Mutations in a minibinder against a TPR-like protein

Target, a TPR-like protein from leotiomyceta (possibly one domain of it): MANLAATYGNQGRWKEAEELEVQVMESRRRVLRQEHPDMLTSMANLTVTYKNQGRWKEAEELEVQVMEMRKRVLGQEHPSTLNNMANLAVTYRNQGRWKEAEELFVQVIEMRKRVLGQEHPSTLNSIANLTATYRNQG

Starting design, a 73-residue minibinder: DDDRLQAVIVPERYRLDGEDELVYLVKVSTPADSLGSIEMLFRSRALAERAASILRGRRADPAVLAEARALRR

Here is the predicted structure of the unmutated complex.
Amino acid sequence: MANLAATYGNQGRWKEAEELEVQVMESRRRVLRQEHPDMLTSMANLTVTYKNQGRWKEAEELEVQVMEMRKRVLGQEHPSTLNNMANLAVTYRNQGRWKEAEELFVQVIEMRKRVLGQEHPSTLNSIANLTATYRNQG
Amino acid sequence: DDDRLQAVIVPERYRLDGEDELVYLVKVSTPADSLGSIEMLFRSRALAERAASILRGRRADPAVLAEARALRR
Repeated sequence: MANLAATYGNQGRWKEAEELEVQVMESRRRVLRQEHPDMLTSMANLTVTYKNQGRWKEAEELEVQVMEMRKRVLGQEHPSTLNNMANLAVTYRNQGRWKEAEELFVQVIEMRKRVLGQEHPSTLNSIANLTATYRNQG
Repeated sequence: DDDRLQAVIVPERYRLDGEDELVYLVKVSTPADSLGSIEMLFRSRALAERAASILRGRRADPAVLAEARALRR
């Protein structure tokens, strides 16, 4: 109850958020390239709205696009790219696609270890997410 | 409380078409969130810090999020 989903409340509030986010994204699309950081951030935020509406397939499709663009523009080991990969792994986990989620979390862990170090809070958070994925697989 | 906003500032170096730009990503969530954080992008560290200050400790509310987002202008 006490999370960002609670901020937008029921379906009506998530629909309102979606409308605003789409308006901002479309306005930006007219003047910015698809790979512009403001475009990518707008797209990433729309995926969160889709996930909170239970629209997992739409969230996945958009998250993959953002991830691929960030990989090309920022690099595979860039913090924003890794964050995007972790979010996509969460999307797969919530769809019950445990193996795909595991594969992404393992990649994120390996890259974060290399860039930030084994004891960095972000690396440890990624390990915790992988552990949670294993528990759900049972 | 697990309904209070957290904000983390992530400096990121962004390169596009030979231009090199330092941006500051503010990741916004609550402790209870499992679906990811909302991202706000600032080109000034001062603005990112101000946005984080507006958000931290506040209840998650569209108006609070909008107030922080408005600093991007």

The site was largely helical. In the starting complex, binder Tyr14 lay against target Pro37, Val73 and Leu74, and binder Leu35 against target Lys51, Asn52 and Trp56. Binder Glu39 and Arg43 formed salt bridges with target Arg70 and Asp38, respectively. All structures and binding outcomes here were computed, and none was measured. Each mutant was made from, and compared with, the best design so far, called the working design.

1. Ser29Phe replaced a second-strand serine that only grazed target Leu4. The modelled complex appeared more stable than the starting one, and the mutation was kept. The ring packed on target Pro121 and Asn125, probably burying surface that serine could not reach. Elsewhere, binder Val8 and Val10 gained packing on target His120 and Pro79, while a few other contacts lapsed.

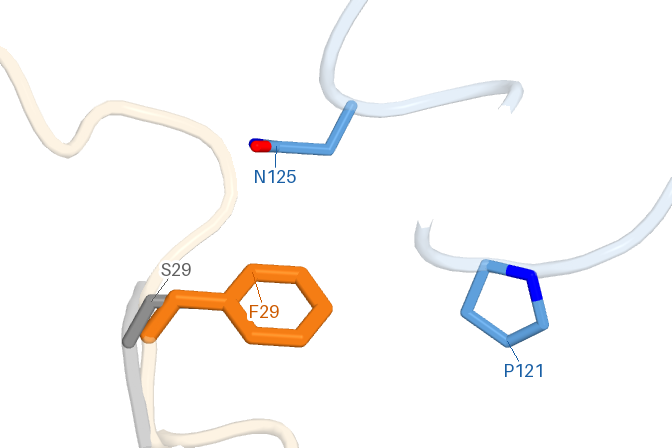
Ser29Phe by target Pro121 and Asn125, with the old binder laid onto the new pose, the old side chain gray, the new one orange and target residues blue. Only one of the repeated predictions is pictured each time, with dashes for its possible hydrogen bonds; the text goes by what most predictions agree on, which may be fewer bonds.

2. Leu25Asn changed a residue on the same strand that lightly touched target Thr41, Arg70, Ser80 and Asn83. Predicted affinity improved, and the mutation was carried forward. Asparagine made little contact itself, but binder Lys27 left target Asn83, Arg112 and Ser122 to hydrogen-bond with target Ser80, near Arg70. A polar residue may suit these polar surroundings, though the contacts offered no clear explanation.

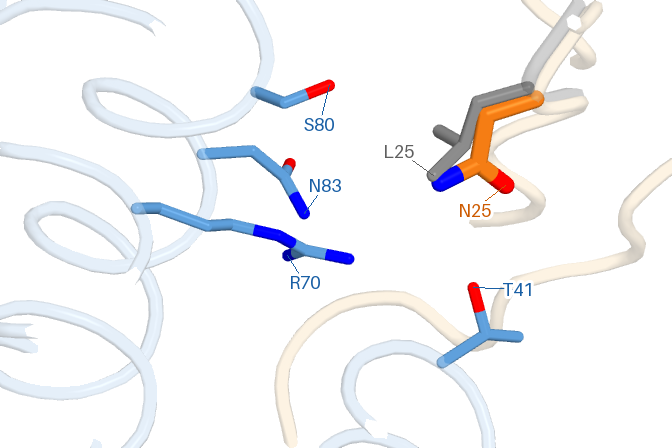
Leu25Asn with target Thr41, Arg70, Ser80 and Asn83.

3. Phe29Val exchanged the ring lying on target Pro121 and Asn125 for a short, branched side chain. It was expected to lower affinity, so phenylalanine stayed. Valine made no steady contact, and binder Val8, Ser37 and Ile38 each lost one. Hydrophobicity without reach was apparently not enough here.

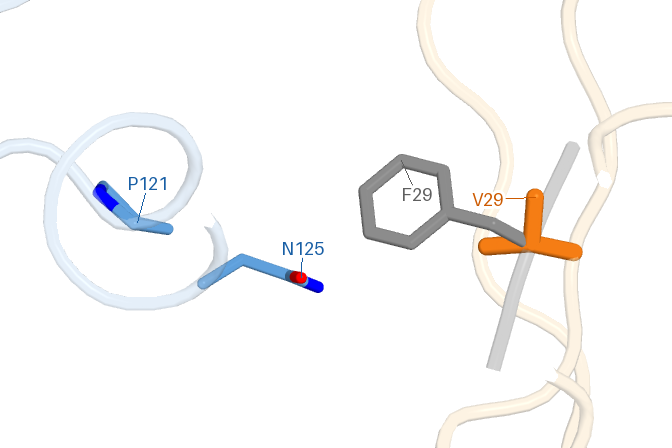
Phe29Val with target Pro121 and Asn125.

4. Arg43Tyr removed the loop arginine that paired with target Asp38. The computed complex appeared far less stable than the working design, and the mutant was dropped. The binder adopted a different pose, with tyrosine hydrogen-bonded to target Ser80. The loss may have reflected this repositioning more than the missing charge itself.

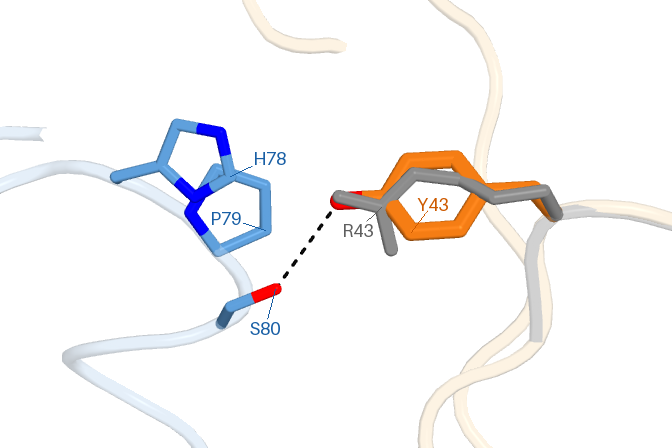
Arg43Tyr by target His78, Pro79 and Ser80, with the old binder laid onto the new pose.

5. Leu41Tyr altered a third-strand leucine packed on target Pro37 and Asp38. Predicted affinity was severely compromised, and leucine was retained. Tyrosine kept both contacts and added a hydrogen bond to target Asp38, but binder Arg43 lost its salt bridge to that residue. The bulky ring may have crowded this spot.

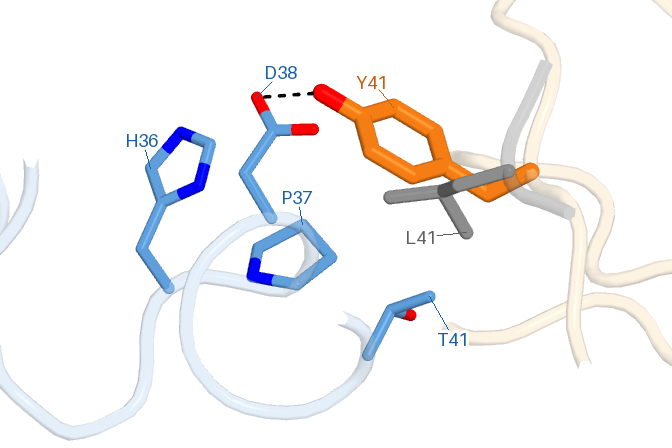
Leu41Tyr with target His36, Pro37, Asp38 and Thr41.

6. Ser34Asp changed a loop residue whose backbone hydrogen-bonded to target Asn94. It was expected to leave affinity intact and was not adopted. The bond persisted, presumably because it did not depend on the side chain.

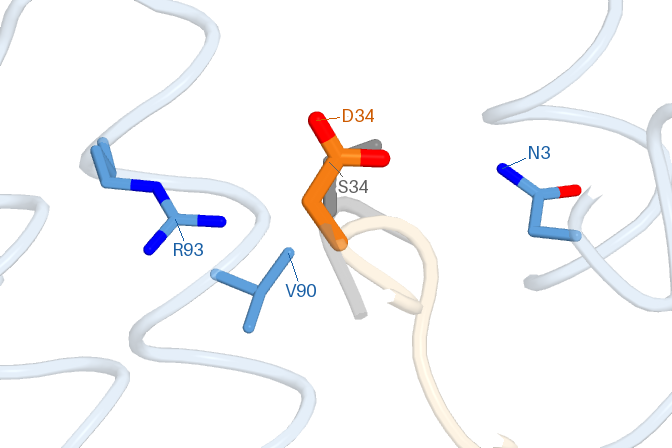
Ser34Asp with target Asn3, Val90 and Arg93.

7. Arg69Ser shortened a second-helix residue with no steady target contact. The modelled complex appeared about as stable as the working design, which stood. Serine made no steady contact either, so there was probably little to gain or lose.

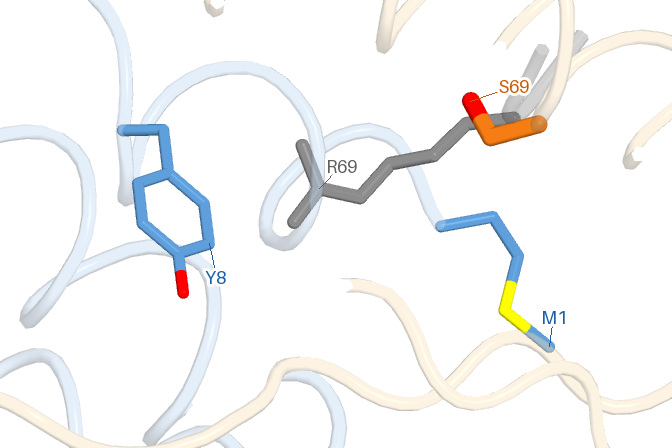
Arg69Ser with target Met1 and Tyr8.

8. Asp33Gln neutralized a loop residue that brushed target Val90, Arg93, Asn125 and Asn129. Predicted affinity was essentially unaltered, and aspartate stayed. Glutamine hydrogen-bonded to target Asn87 and packed on Asn125, which also bonded to the backbone of binder Pro31. Such bonds may only have repaid the cost of displacing water.

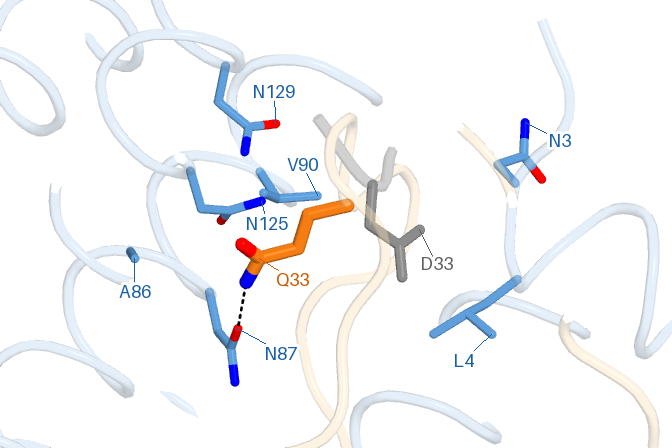
Asp33Gln with target Asn3, Leu4, Asn87, Val90, Asn125 and Asn129.

9. Leu5Phe enlarged a loop residue that had no steady target contact in the working design. Affinity was expected to remain about the same, and the mutation was set aside. The ring found no lasting partner, and new packing between binder Leu16 and target Glu35 seemed to add little.

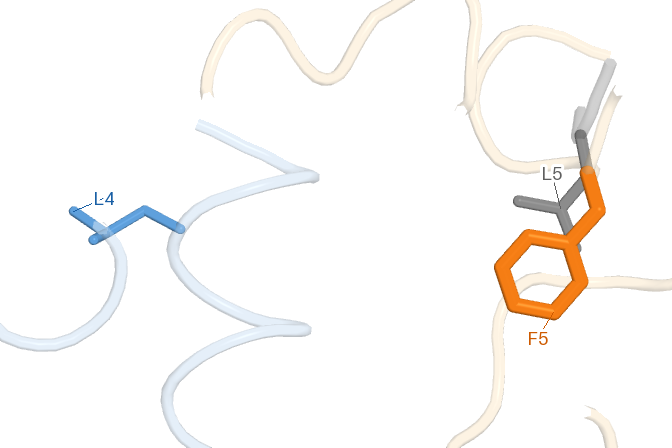
Leu5Phe with target Leu4.

10. Leu41Pro put proline in place of the strand leucine resting on target Pro37 and Asp38. The computed complex appeared about equally stable, and leucine was kept. Proline packed on target Thr41 instead, and binder Glu12 gained a salt bridge with target Arg70. Although proline often disrupts strands, its compact ring was apparently accommodated.

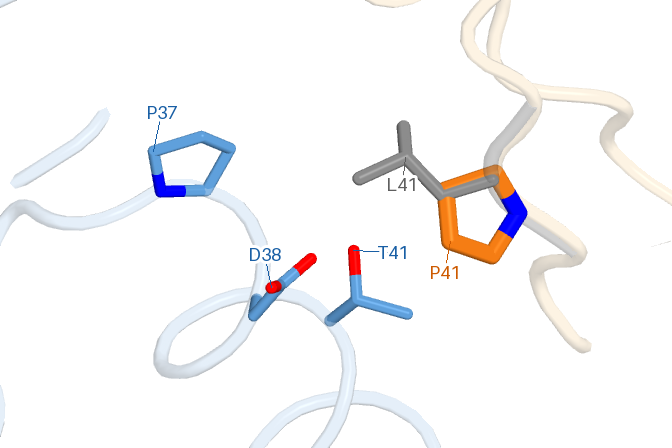
Leu41Pro with target Pro37, Asp38 and Thr41.

11. Lys27Asn replaced a second-strand lysine that packed on and hydrogen-bonded to target Ser80 while lying close to target Arg70. Predicted affinity improved, and the mutation joined the working design. Asparagine only skimmed target Asn83, but binder Glu39 gained a hydrogen bond to that residue and binder Val8 packed on target Pro121. Relieving repulsion between two positive charges probably outweighed the lost contacts.

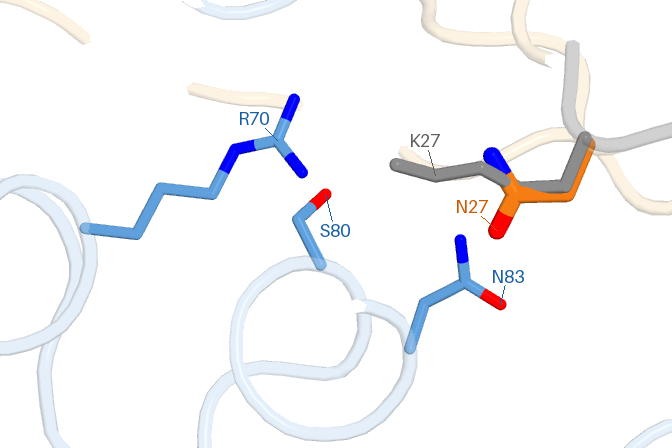
Lys27Asn with target Arg70, Ser80 and Asn83.

12. Asp61Ser changed a loop residue in marginal contact with target Thr7. It was expected to leave affinity much as it was and was not retained. Serine had no steady partner, suggesting that the original contact mattered little.

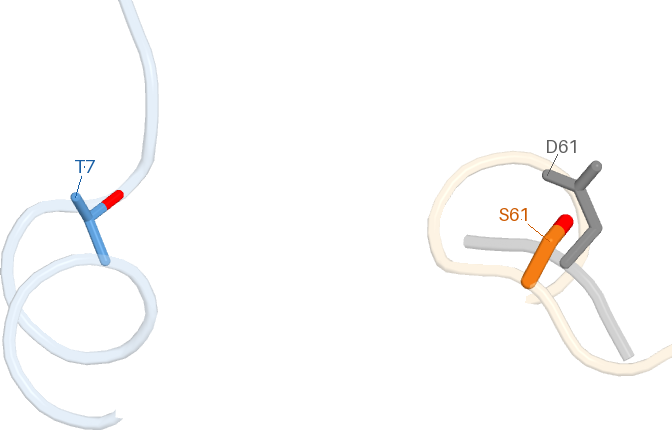
Asp61Ser with target Thr7.

13. Arg43Tyr was tried again, now alongside Asn27, once more removing the salt bridge to target Asp38. The modelled complex appeared about as stable as the working design, and arginine stayed. This time tyrosine packed on and hydrogen-bonded to target Asp38, plausibly standing in for the charge pair. The mutation's effect thus seemed to depend on background and pose.

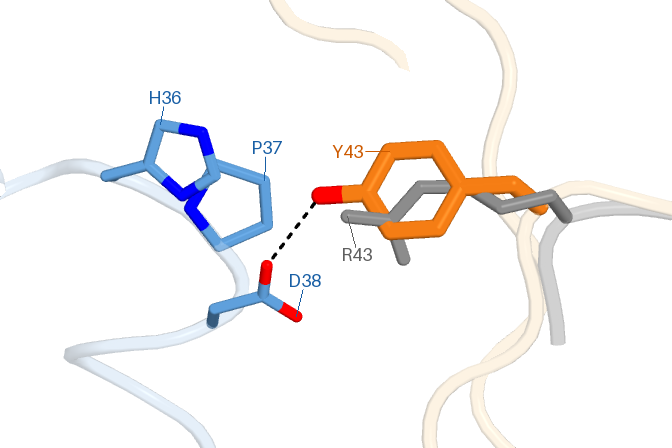
Arg43Tyr with target His36, Pro37 and Asp38.

14. Asp33Glu lengthened the loop aspartate, which now glanced off target Asn3, Leu4, Arg93 and Asn129. Predicted affinity was about unchanged, so the mutant was passed over. Glutamate packed on target Leu4, but as with glutamine, extra contact from this loop position seemed to count for little.

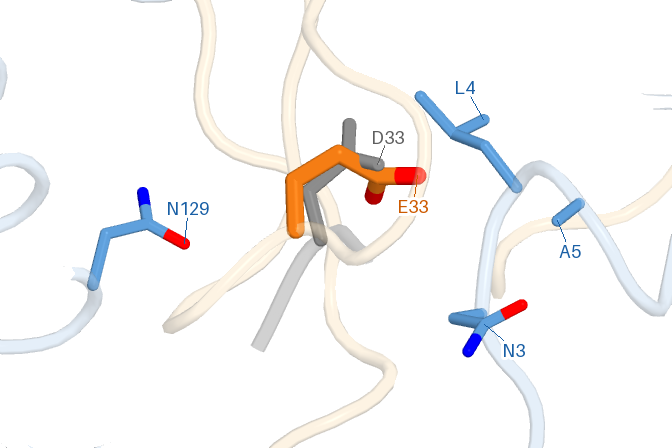
Asp33Glu with target Asn3, Leu4, Ala5 and Asn129.

15. Leu41Asn made the residue packed on target Pro37 and Asp38 polar. It was expected to leave affinity intact and was not taken up. Asparagine hydrogen-bonded to target Asp38, Thr41 and the backbone of Pro37. These gains may have been offset as binder Ser37 and Glu39 lost their bonds to target Asn83, and binder Val8 came off target Pro121.

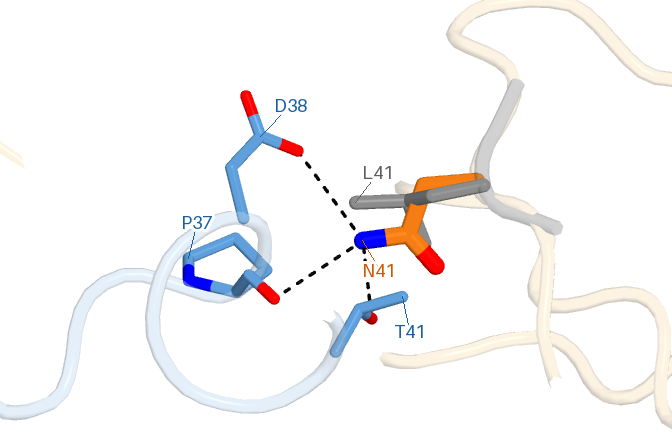
Leu41Asn with target Pro37, Asp38 and Thr41.

16. Arg69Gln removed the charge from a helix residue now faintly touching target Tyr8 and Asn45. The computed complex appeared about as stable as before, and arginine remained. Glutamine, like serine, made no steady contact, consistent with a peripheral position. Binder Val8 lost its packing on target Pro121 without evident cost.

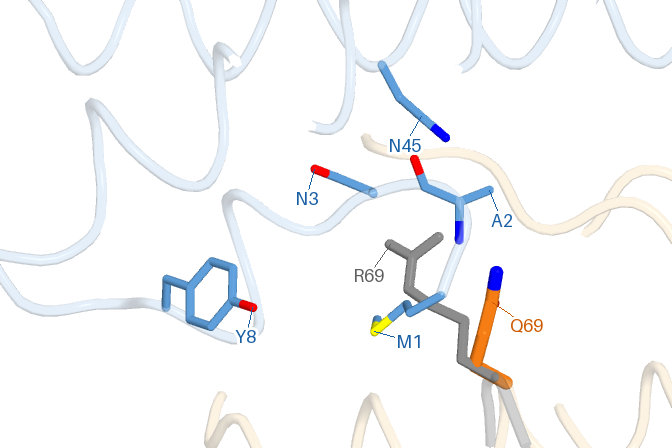
Arg69Gln with target Met1, Ala2, Asn3, Tyr8 and Asn45.

The best design carried Leu25Asn, Lys27Asn and Ser29Phe, all on the second strand, and was predicted to bind far better than the start.

Final design: DDDRLQAVIVPERYRLDGEDELVYNVNVFTPADSLGSIEMLFRSRALAERAASILRGRRADPAVLAEARALRR

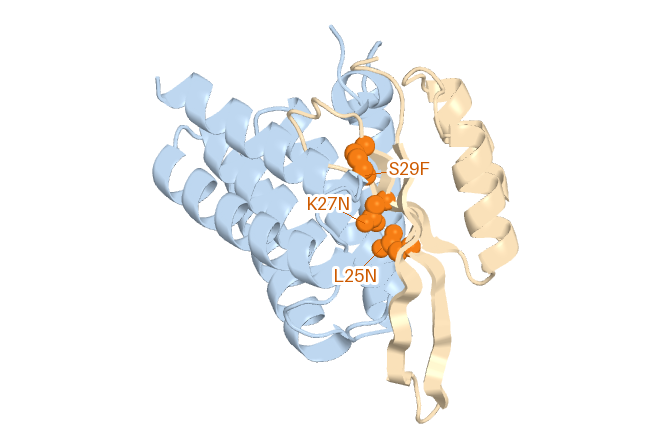
The whole final complex, with the target pale blue, the binder pale orange and the side chains that differ from the start as orange spheres.

For this target, the predictions favored a large aromatic side chain at binder position 29, reaching target Pro121 and Asn125, and small, neutral polar residues at 25 and 27, near target Arg70, Ser80 and Asn83. Binder position 41, by target Pro37 and Asp38, accepted leucine, proline or asparagine. At 43, arginine was the more dependable partner for target Asp38. The substitutions tried at 5, 33, 34, 61 and 69 made little predicted difference.

Several unmutated binder residues also carried the modelled interface, though their importance was not tested. Tyr14 packed on target Pro37, Leu40, Val73 and Leu74, and Leu35 on target Ala5, Lys51, Asn52 and Trp56. Val8, Val10 and Ile38 supplied further hydrophobic packing, while Glu39 paired with target Arg70. The predictions argued against a short side chain at 29, a bulky ring at 41 and a positive charge at 27 beside target Arg70.